The target was a SAM-dependent methyltransferase from Streptomycetaceae.

Target sequence: MSPATPPYPARGAASYWEPVWQRGRRFRAIDRTETEALGRHLGTGRGRPALDIGCGEGALTAHLAALGYRSVGVDCSPTAVALARTRHPAADIRVFDFDADDAAGLPHPAFAVITCRLVYRWAADKPGFLSRVRALLAPGGVFWVVTSVHDPARGAPRSWDCDAPDVELLTTGWSRVDVHELDPSFHCYGLRP

Starting minibinder sequence: SMTTAEQLKVTQAKFKKLFIFVVNMLGGGNPGKVSKDDIDELEDLTDFILFLQQQVKEERARQ

Predicted starting complex, target first:
């Protein structure tokens, strides 16, 4: 079985994603079942900082703020950021390439929550990506990942599916791994050091 | 490893196969055989093809 569409090339993430957003591409919307799962696993924010990596239209960034977090959404695409700012004018949304830009450019040195929704599949250097996330998590912090996962019962993997090695890499080396299946092929992971 | 041009050719072939399937099902009176995932996959493949086409152009311009 051929693998799904490979991760984008090592060139900057914006070279791939900015034209995609400019053409009006949209992605799976977050719904109530997902936001309820998020709230159950994260709890109230109490003003603690949260980072939403690859925030797109900003819906999750705004939801983290509604939970009481001081959330910052980042995306490498200026078009995505402009849309997110229009949709969520109170949200802190910034143009930032998580893979390439210096973390000192982020507004906090550490975050109580880092979210990664529909982004992990596309990271070209997944070990490097995860290492960077671990360095930015505050003590007791949570890394929350939402991704499609290949379910062999549903046929060949799609372009957006994480395969079993991707999931194993994601879930290895955490002291606690919580999994919430929204459906057999769409999972949320709560990952705690 | 695959060159950019080879990746483009493989991706275009994958798109063409899925596109033909979708057209045959819709045109043959079997619309229930086409899923939202099939349409989303065509969209993902389109984005990747456009990216690869630009990369091929840039590689040729450097030569």
């Amino acid at each position: 079985m051929s693998p799904a569409t490979p991760p984008y090339p090592a060139r900057g993430a914006a070279s791939y994603w900015e034209p995609v957003w400019q053409r009006g591409r949209r992605f799976r919307a977050i719904d109530r079942t997902e936001t309820e799962a998020l709230g159950r696993h994260l709890g109230t924010g109490r003003g603690r900082p949260a980072l939403d990596i690859g925030c797109g239209e900003g819906a999750l960034t705004a939801h983290l703020a509604a939970l009481g977090y001081r959330s910052v959404g980042v995306d490498c695409s200026p078009t995505a950021v402009a849309l997110a700012r229009t949709r969520h004018p109170a949200a802190d949304i910034r143009v930032f390439d998580f893979d390439a830009d210096d973390a000192a450019g982020l507004p906090h040195p550490a975050f109580a929550v880092i979210t990664c929704r529909l982004v992990y599949r596309w990271a070209a250097d997944k070990p490097g990506f995860l290492s960077r996330v671990r360095a930015l998590l505050a003590p007791g912090g949570v890394f929350w990942v939402v991704t499609s996962v290949h379910d062999p019962a549903r046929g060949a993997p799609r372009s957006w599916d994480c395969d079993a090695p991707d999931v194993e890499l994601l879930t290895t080396g955490w002291s606690r791994v919580d999994v919430h299946e929204l459906d057999p092929s769409f999972h949320c992971y709560g990952l705690r050091p | 490893s695959m060159t950019t041009a080879e990746q483009l050719k493989v991706t275009q072939a994958k798109f063409k196969k899925l596109f033909i399937f979708v057209v045959n099902m819709l045109g043959g009176g079997n619309p229930g055989k086409v899923s939202k995932d099939d349409i989303d996959e065509l969209e993902d493949l389109t984005d990747f093809i456009l990216f690869l086409q630009q990369q091929v152009k840039e590689e040729r311009a450097r030569q």

All structures and effects on binding were computed with a model, not measured.

The first variant carried Glu43Tyr in the binder's second helix, where the glutamate lay against target Arg25 and formed a salt bridge with it. The model found it more likely to bind, and it became the parent. Tyr43 still rested on Arg25, without the bridge, and binder Asp37 lost its bridge to target Arg154. A ring against the arginine's flat guanidinium group may have been worth more here than a charge pair.

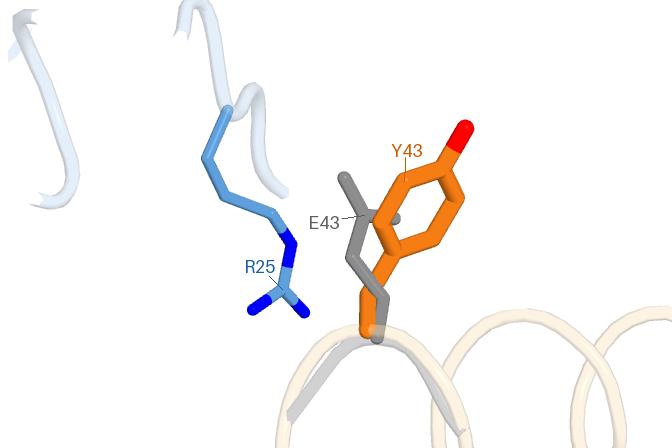
Glu43Tyr beside target Arg25, with the old side chain in gray, the new one in orange and the target in blue. These views use one predicted model apiece and draw its polar contacts as dashes; the text counts only contacts that most of the models share.

Phe51Met, further along that helix, replaced a ring that touched target Pro7, Pro9 and Tyr16. Predicted binding became far less likely, and the edit was dropped. The model could not place the binder reliably, so no contacts were available to explain the loss.

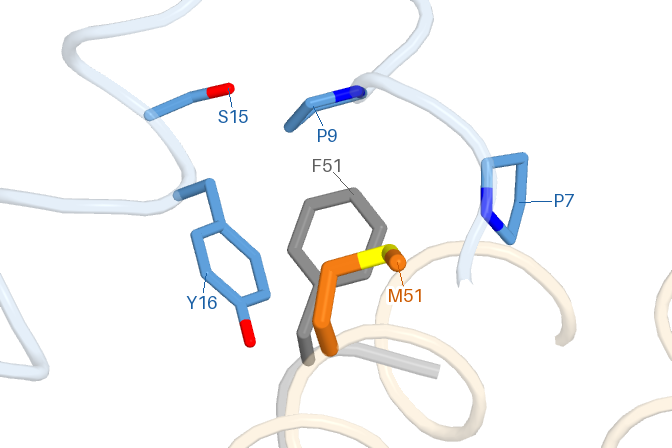
Phe51Met with target Pro7, Pro9, Ser15 and Tyr16.

Ile20Asn changed a first-helix residue with no consistent target contact. The modelled chance of binding stayed about the same, and the parent was kept. Asn20 was equally unengaged, which probably explained the tolerance, although binder Asp44 picked up a contact with target Trp160.

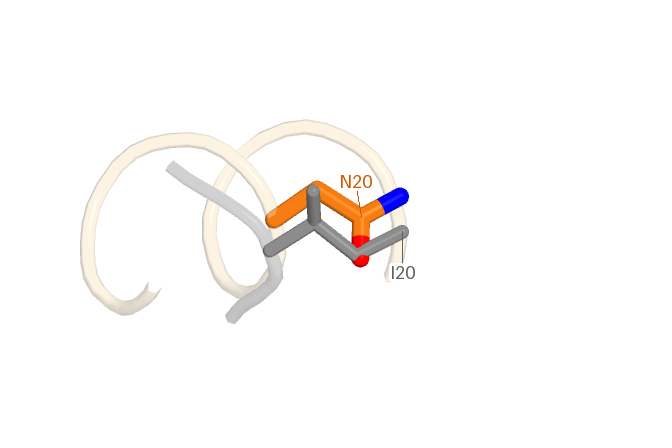
Ile20Asn, with no target residue near enough to be drawn.

In the second helix, Phe48Met replaced a ring lying against target Pro6 and Pro7. This variant was more likely to bind, by the model, and became the parent. Met48 kept Pro6 and reached target Tyr16, perhaps because a flexible chain fitted better. Elsewhere, binder Asp37 regained its bridge to target Arg154, while binder Glu41 and Asp44 gained contacts with target Arg158 and Trp160, respectively.

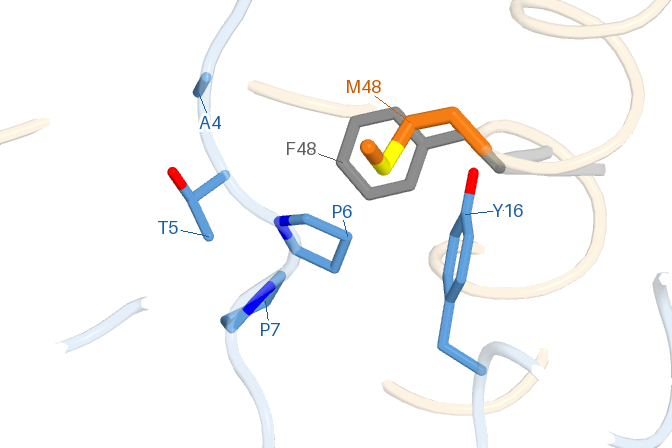
Phe48Met with target Pro6, Pro7 and Tyr16.

Asp44Thr and Leu52Trp came together. Asp44 had formed a salt bridge with target Arg25 and touched Ser159 and Trp160, while Leu52 had touched target Pro7. The pair made binding more likely in the model, and both edits were carried forward. Thr44 hydrogen-bonded to Arg25 and lay against target Trp122 and Ser159, and Trp52 stayed on Pro7. Binder Met48 and Phe51 left target Pro6 and gained Trp122 and Tyr8, respectively. Packing against these aromatics may have helped, but neither edit could be credited alone.

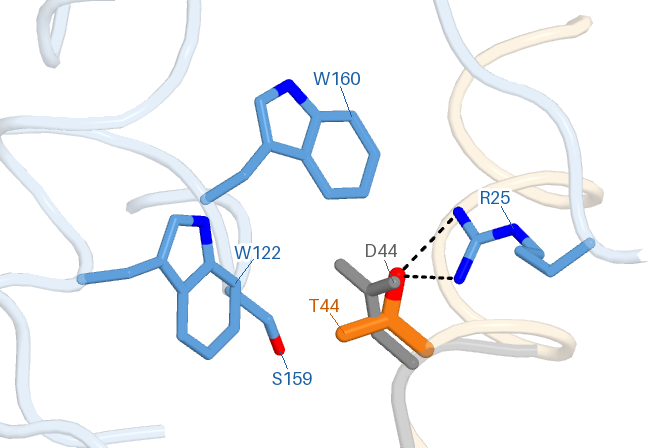
Asp44Thr with target Arg25, Trp122, Ser159 and Trp160.

The next variant combined Asp37Ser and Phe51Tyr. Asp37 had paired with target Arg158 and touched Trp160, and Phe51 had sat among target Pro7, Tyr8, Ser15 and Tyr16. The model judged it about as likely to bind as the parent, which stayed. Ser37 hydrogen-bonded to Arg158, Tyr51 kept the ring's partners, and binder Thr44 gained Trp160. Both edits seemed tolerable, though opposing effects could have cancelled.

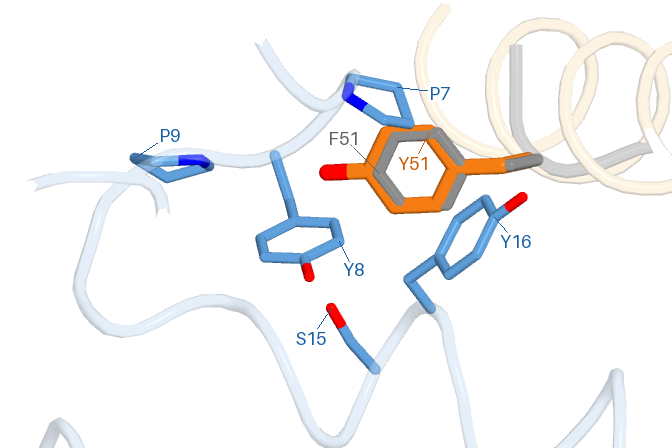
Phe51Tyr with target Pro7, Tyr8, Ser15 and Tyr16.

Phe51Ile put a branched aliphatic chain in place of the ring that met target Pro7, Tyr8, Ser15 and Tyr16. Binding was predicted to be less likely, so Phe51 remained. Ile51 touched only target Pro9 and Tyr16, while binder Glu58 gained a salt bridge to target Arg11. Isoleucine probably could not cover the surface that a flat ring did.

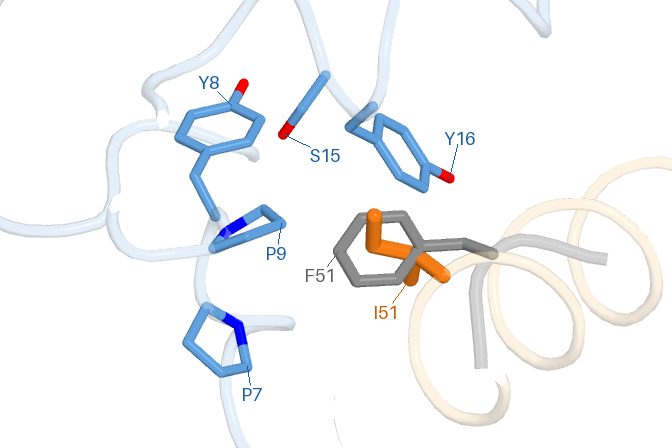
Phe51Ile with target Pro7, Tyr8, Pro9, Ser15 and Tyr16.

Leu50Trp was paired with Phe51Tyr. Leu50 had leaned on target Arg23, next to Phe51 on target Pro7, Tyr8, Ser15 and Tyr16. By the model, this variant was less likely to bind, and neither edit was kept. Trp50 held Arg23 and added target Pro19, whereas Tyr51 lacked the Tyr8 contact. Since tyrosine had kept that contact earlier, the bulky tryptophan may have shifted the helix, but its effect was not isolated.

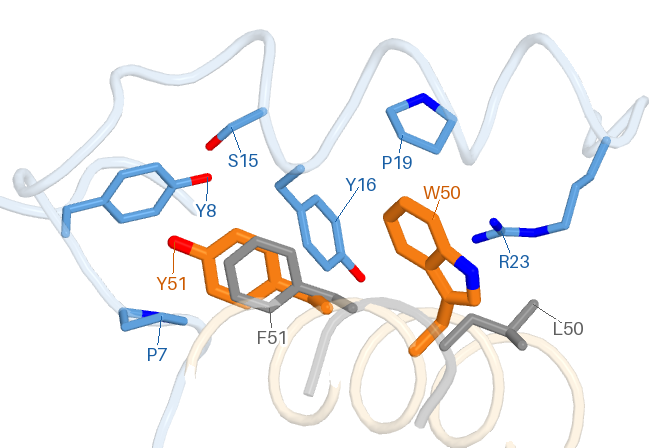
Leu50Trp and Phe51Tyr with target Pro7, Tyr8, Tyr16, Pro19 and Arg23.

Glu41Asp and Asp47Met altered two acidic residues at once. Glu41 had hydrogen-bonded to the backbone and side chain of target Ser159 and touched Trp160. Asp47 had bridged target Arg23 and Arg25 and touched Val20. The model rated binding far less likely, and the parent stood. No dependable bound arrangement emerged. Shorter reach at position 41, lost charge at 47, or both could have been responsible.

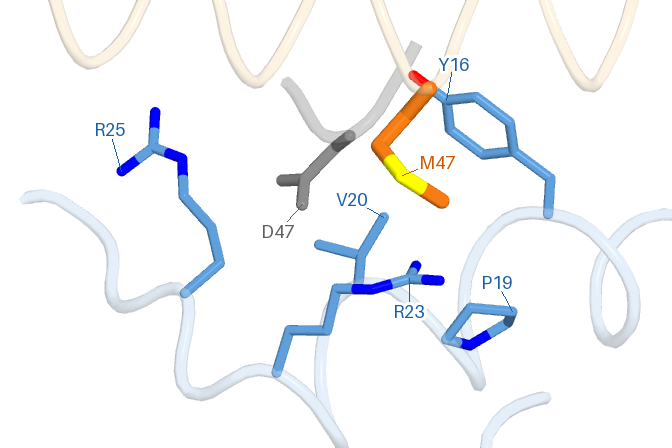
Asp47Met with target Val20, Arg23 and Arg25.

Asp47Leu changed only the aspartate that sat against target Val20 and paired with Arg23 and Arg25. This variant was far less likely to bind in the model and was set aside. Leu47 kept only Val20. Binder Thr44 lost target Trp122 and Ser159, and binder Leu50 lost Arg23, although binder Asp40 gained a bridge to Arg25. The carboxylate at 47 appeared to anchor this stretch of helix in a way a nonpolar chain could not.

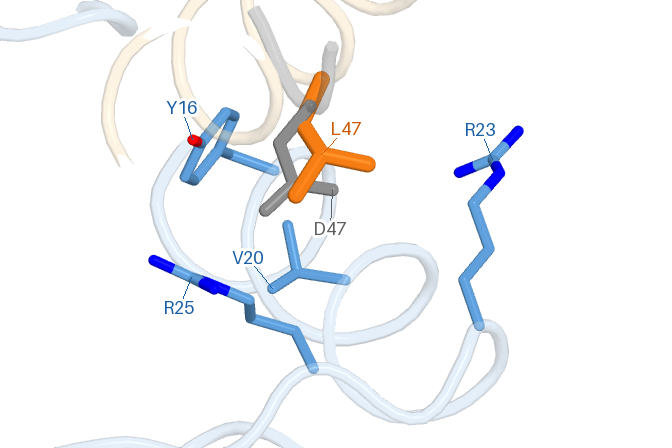
Asp47Leu with target Tyr16, Val20, Arg23 and Arg25.

Phe51Glu placed a charge where the ring had contacted target Pro7, Tyr8, Ser15 and Tyr16. The computed likelihood of binding fell, leaving the parent in place. Glu51 still touched Tyr16, and both it and binder Glu58 formed salt bridges with target Arg11. These charge pairs apparently did not make up for the ring's packing.

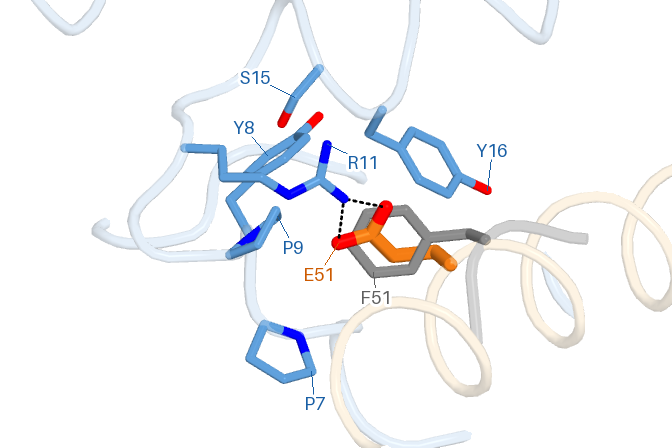
Phe51Glu with target Pro7, Tyr8, Arg11, Ser15 and Tyr16.

Met48Ser shortened a side chain that reached target Met1, Tyr16 and Trp122. The model considered the variant less likely to bind, and Met48 was retained. Ser48 merely grazed Tyr16, so serine was probably too small and polar to fill this hydrophobic space.

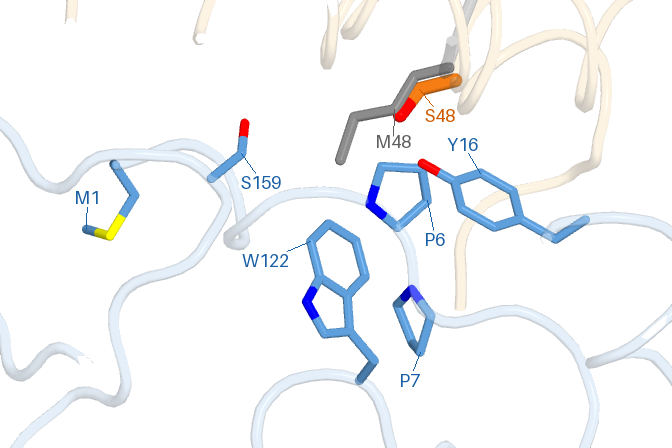
Met48Ser with target Met1, Tyr16 and Trp122.

Tyr43Trp enlarged the ring resting on target Arg25. Predicted binding was essentially unchanged, and the parent kept its tyrosine. Trp43 lay on the same arginine, while binder Met48 lost touch with target Tyr16. Either aromatic face seemed to serve, with nothing gained from extra size.

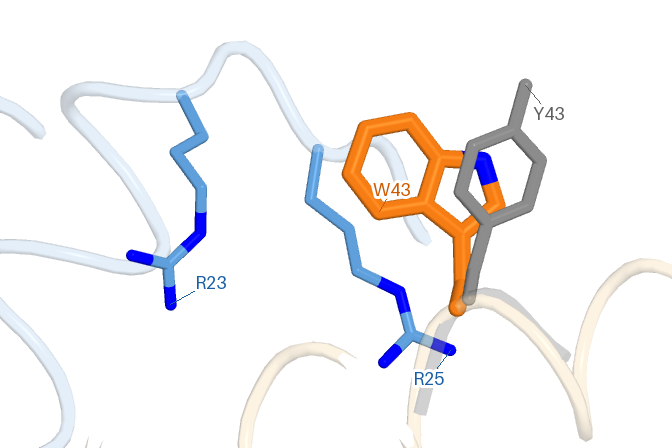
Tyr43Trp with target Arg23 and Arg25.

Leu45Phe edited a second-helix residue that only brushed target Ser159. Binding came out far less likely in the model, and the edit was discarded. Phe45 made no lasting target contact, so the contacts did not explain so large a change. The ring may have disturbed the binder's own packing.

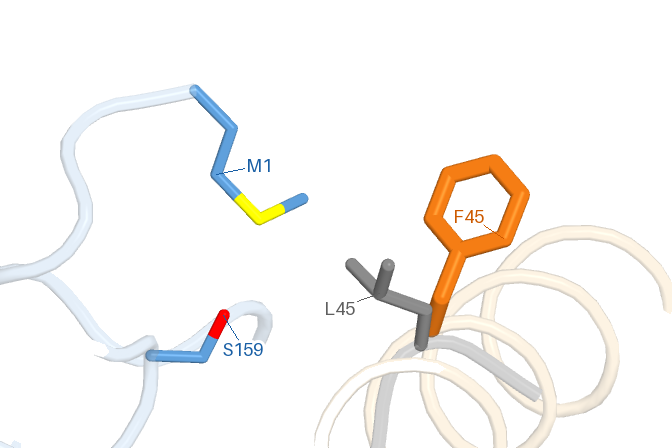
Leu45Phe with target Met1 and Ser159.

Phe51Leu exchanged the ring on target Pro7, Tyr8, Ser15 and Tyr16 for another hydrophobic side chain. The variant was modelled as less likely to bind and was not kept. Leu51 reached only Tyr16, which binder Met48 no longer touched. Together with the methionine and isoleucine results, this suggested that the site needed aromatic shape as well as hydrophobicity.

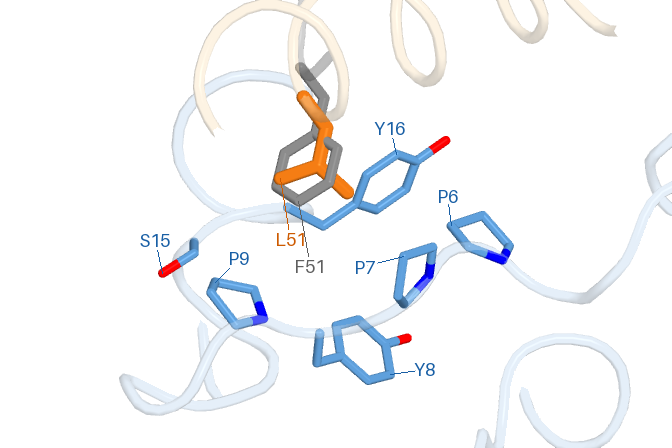
Phe51Leu with target Pro7, Tyr8, Ser15 and Tyr16.

The best design carried Glu43Tyr, Asp44Thr, Phe48Met and Leu52Trp. By the model, it was far more likely to bind than the starting design, and its interface was predicted with confidence.

Final sequence: SMTTAEQLKVTQAKFKKLFIFVVNMLGGGNPGKVSKDDIDELYTLTDMILFWQQQVKEERARQ

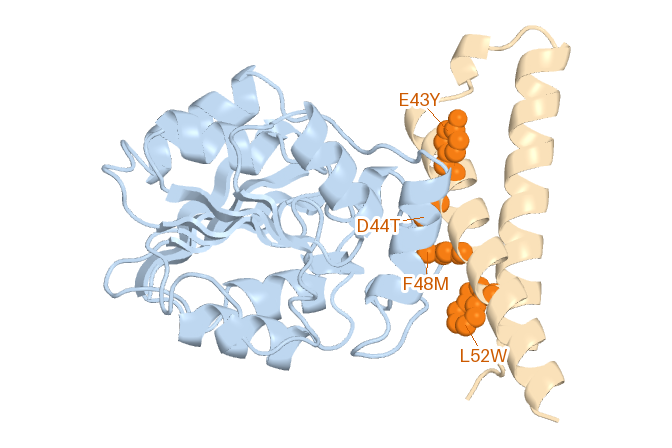
The final complex, with the target in pale blue, the binder in pale orange and the side chains that differ from the start as orange spheres.

Overall, the predictions favored an interface carried by the binder's second helix. They preferred an aspartate at 47 to pair with target Arg23 and Arg25, an aromatic ring at 51 against target Pro7, Tyr8, Ser15 and Tyr16, a flexible hydrophobic chain at 48 reaching target Met1, Tyr16 and Trp122, and an aromatic face at 43 on Arg25. Binder Thr44 and Trp52 were favored as a pair. Binder Asp37, Asp40 and Glu41 met the target loop from Arg158 to Trp160, and binder Leu50 met target Arg23, though none of these was edited alone. The predictions argued against a nonpolar residue at 47, aliphatic or acidic residues at 51, serine at 48 and phenylalanine at 45.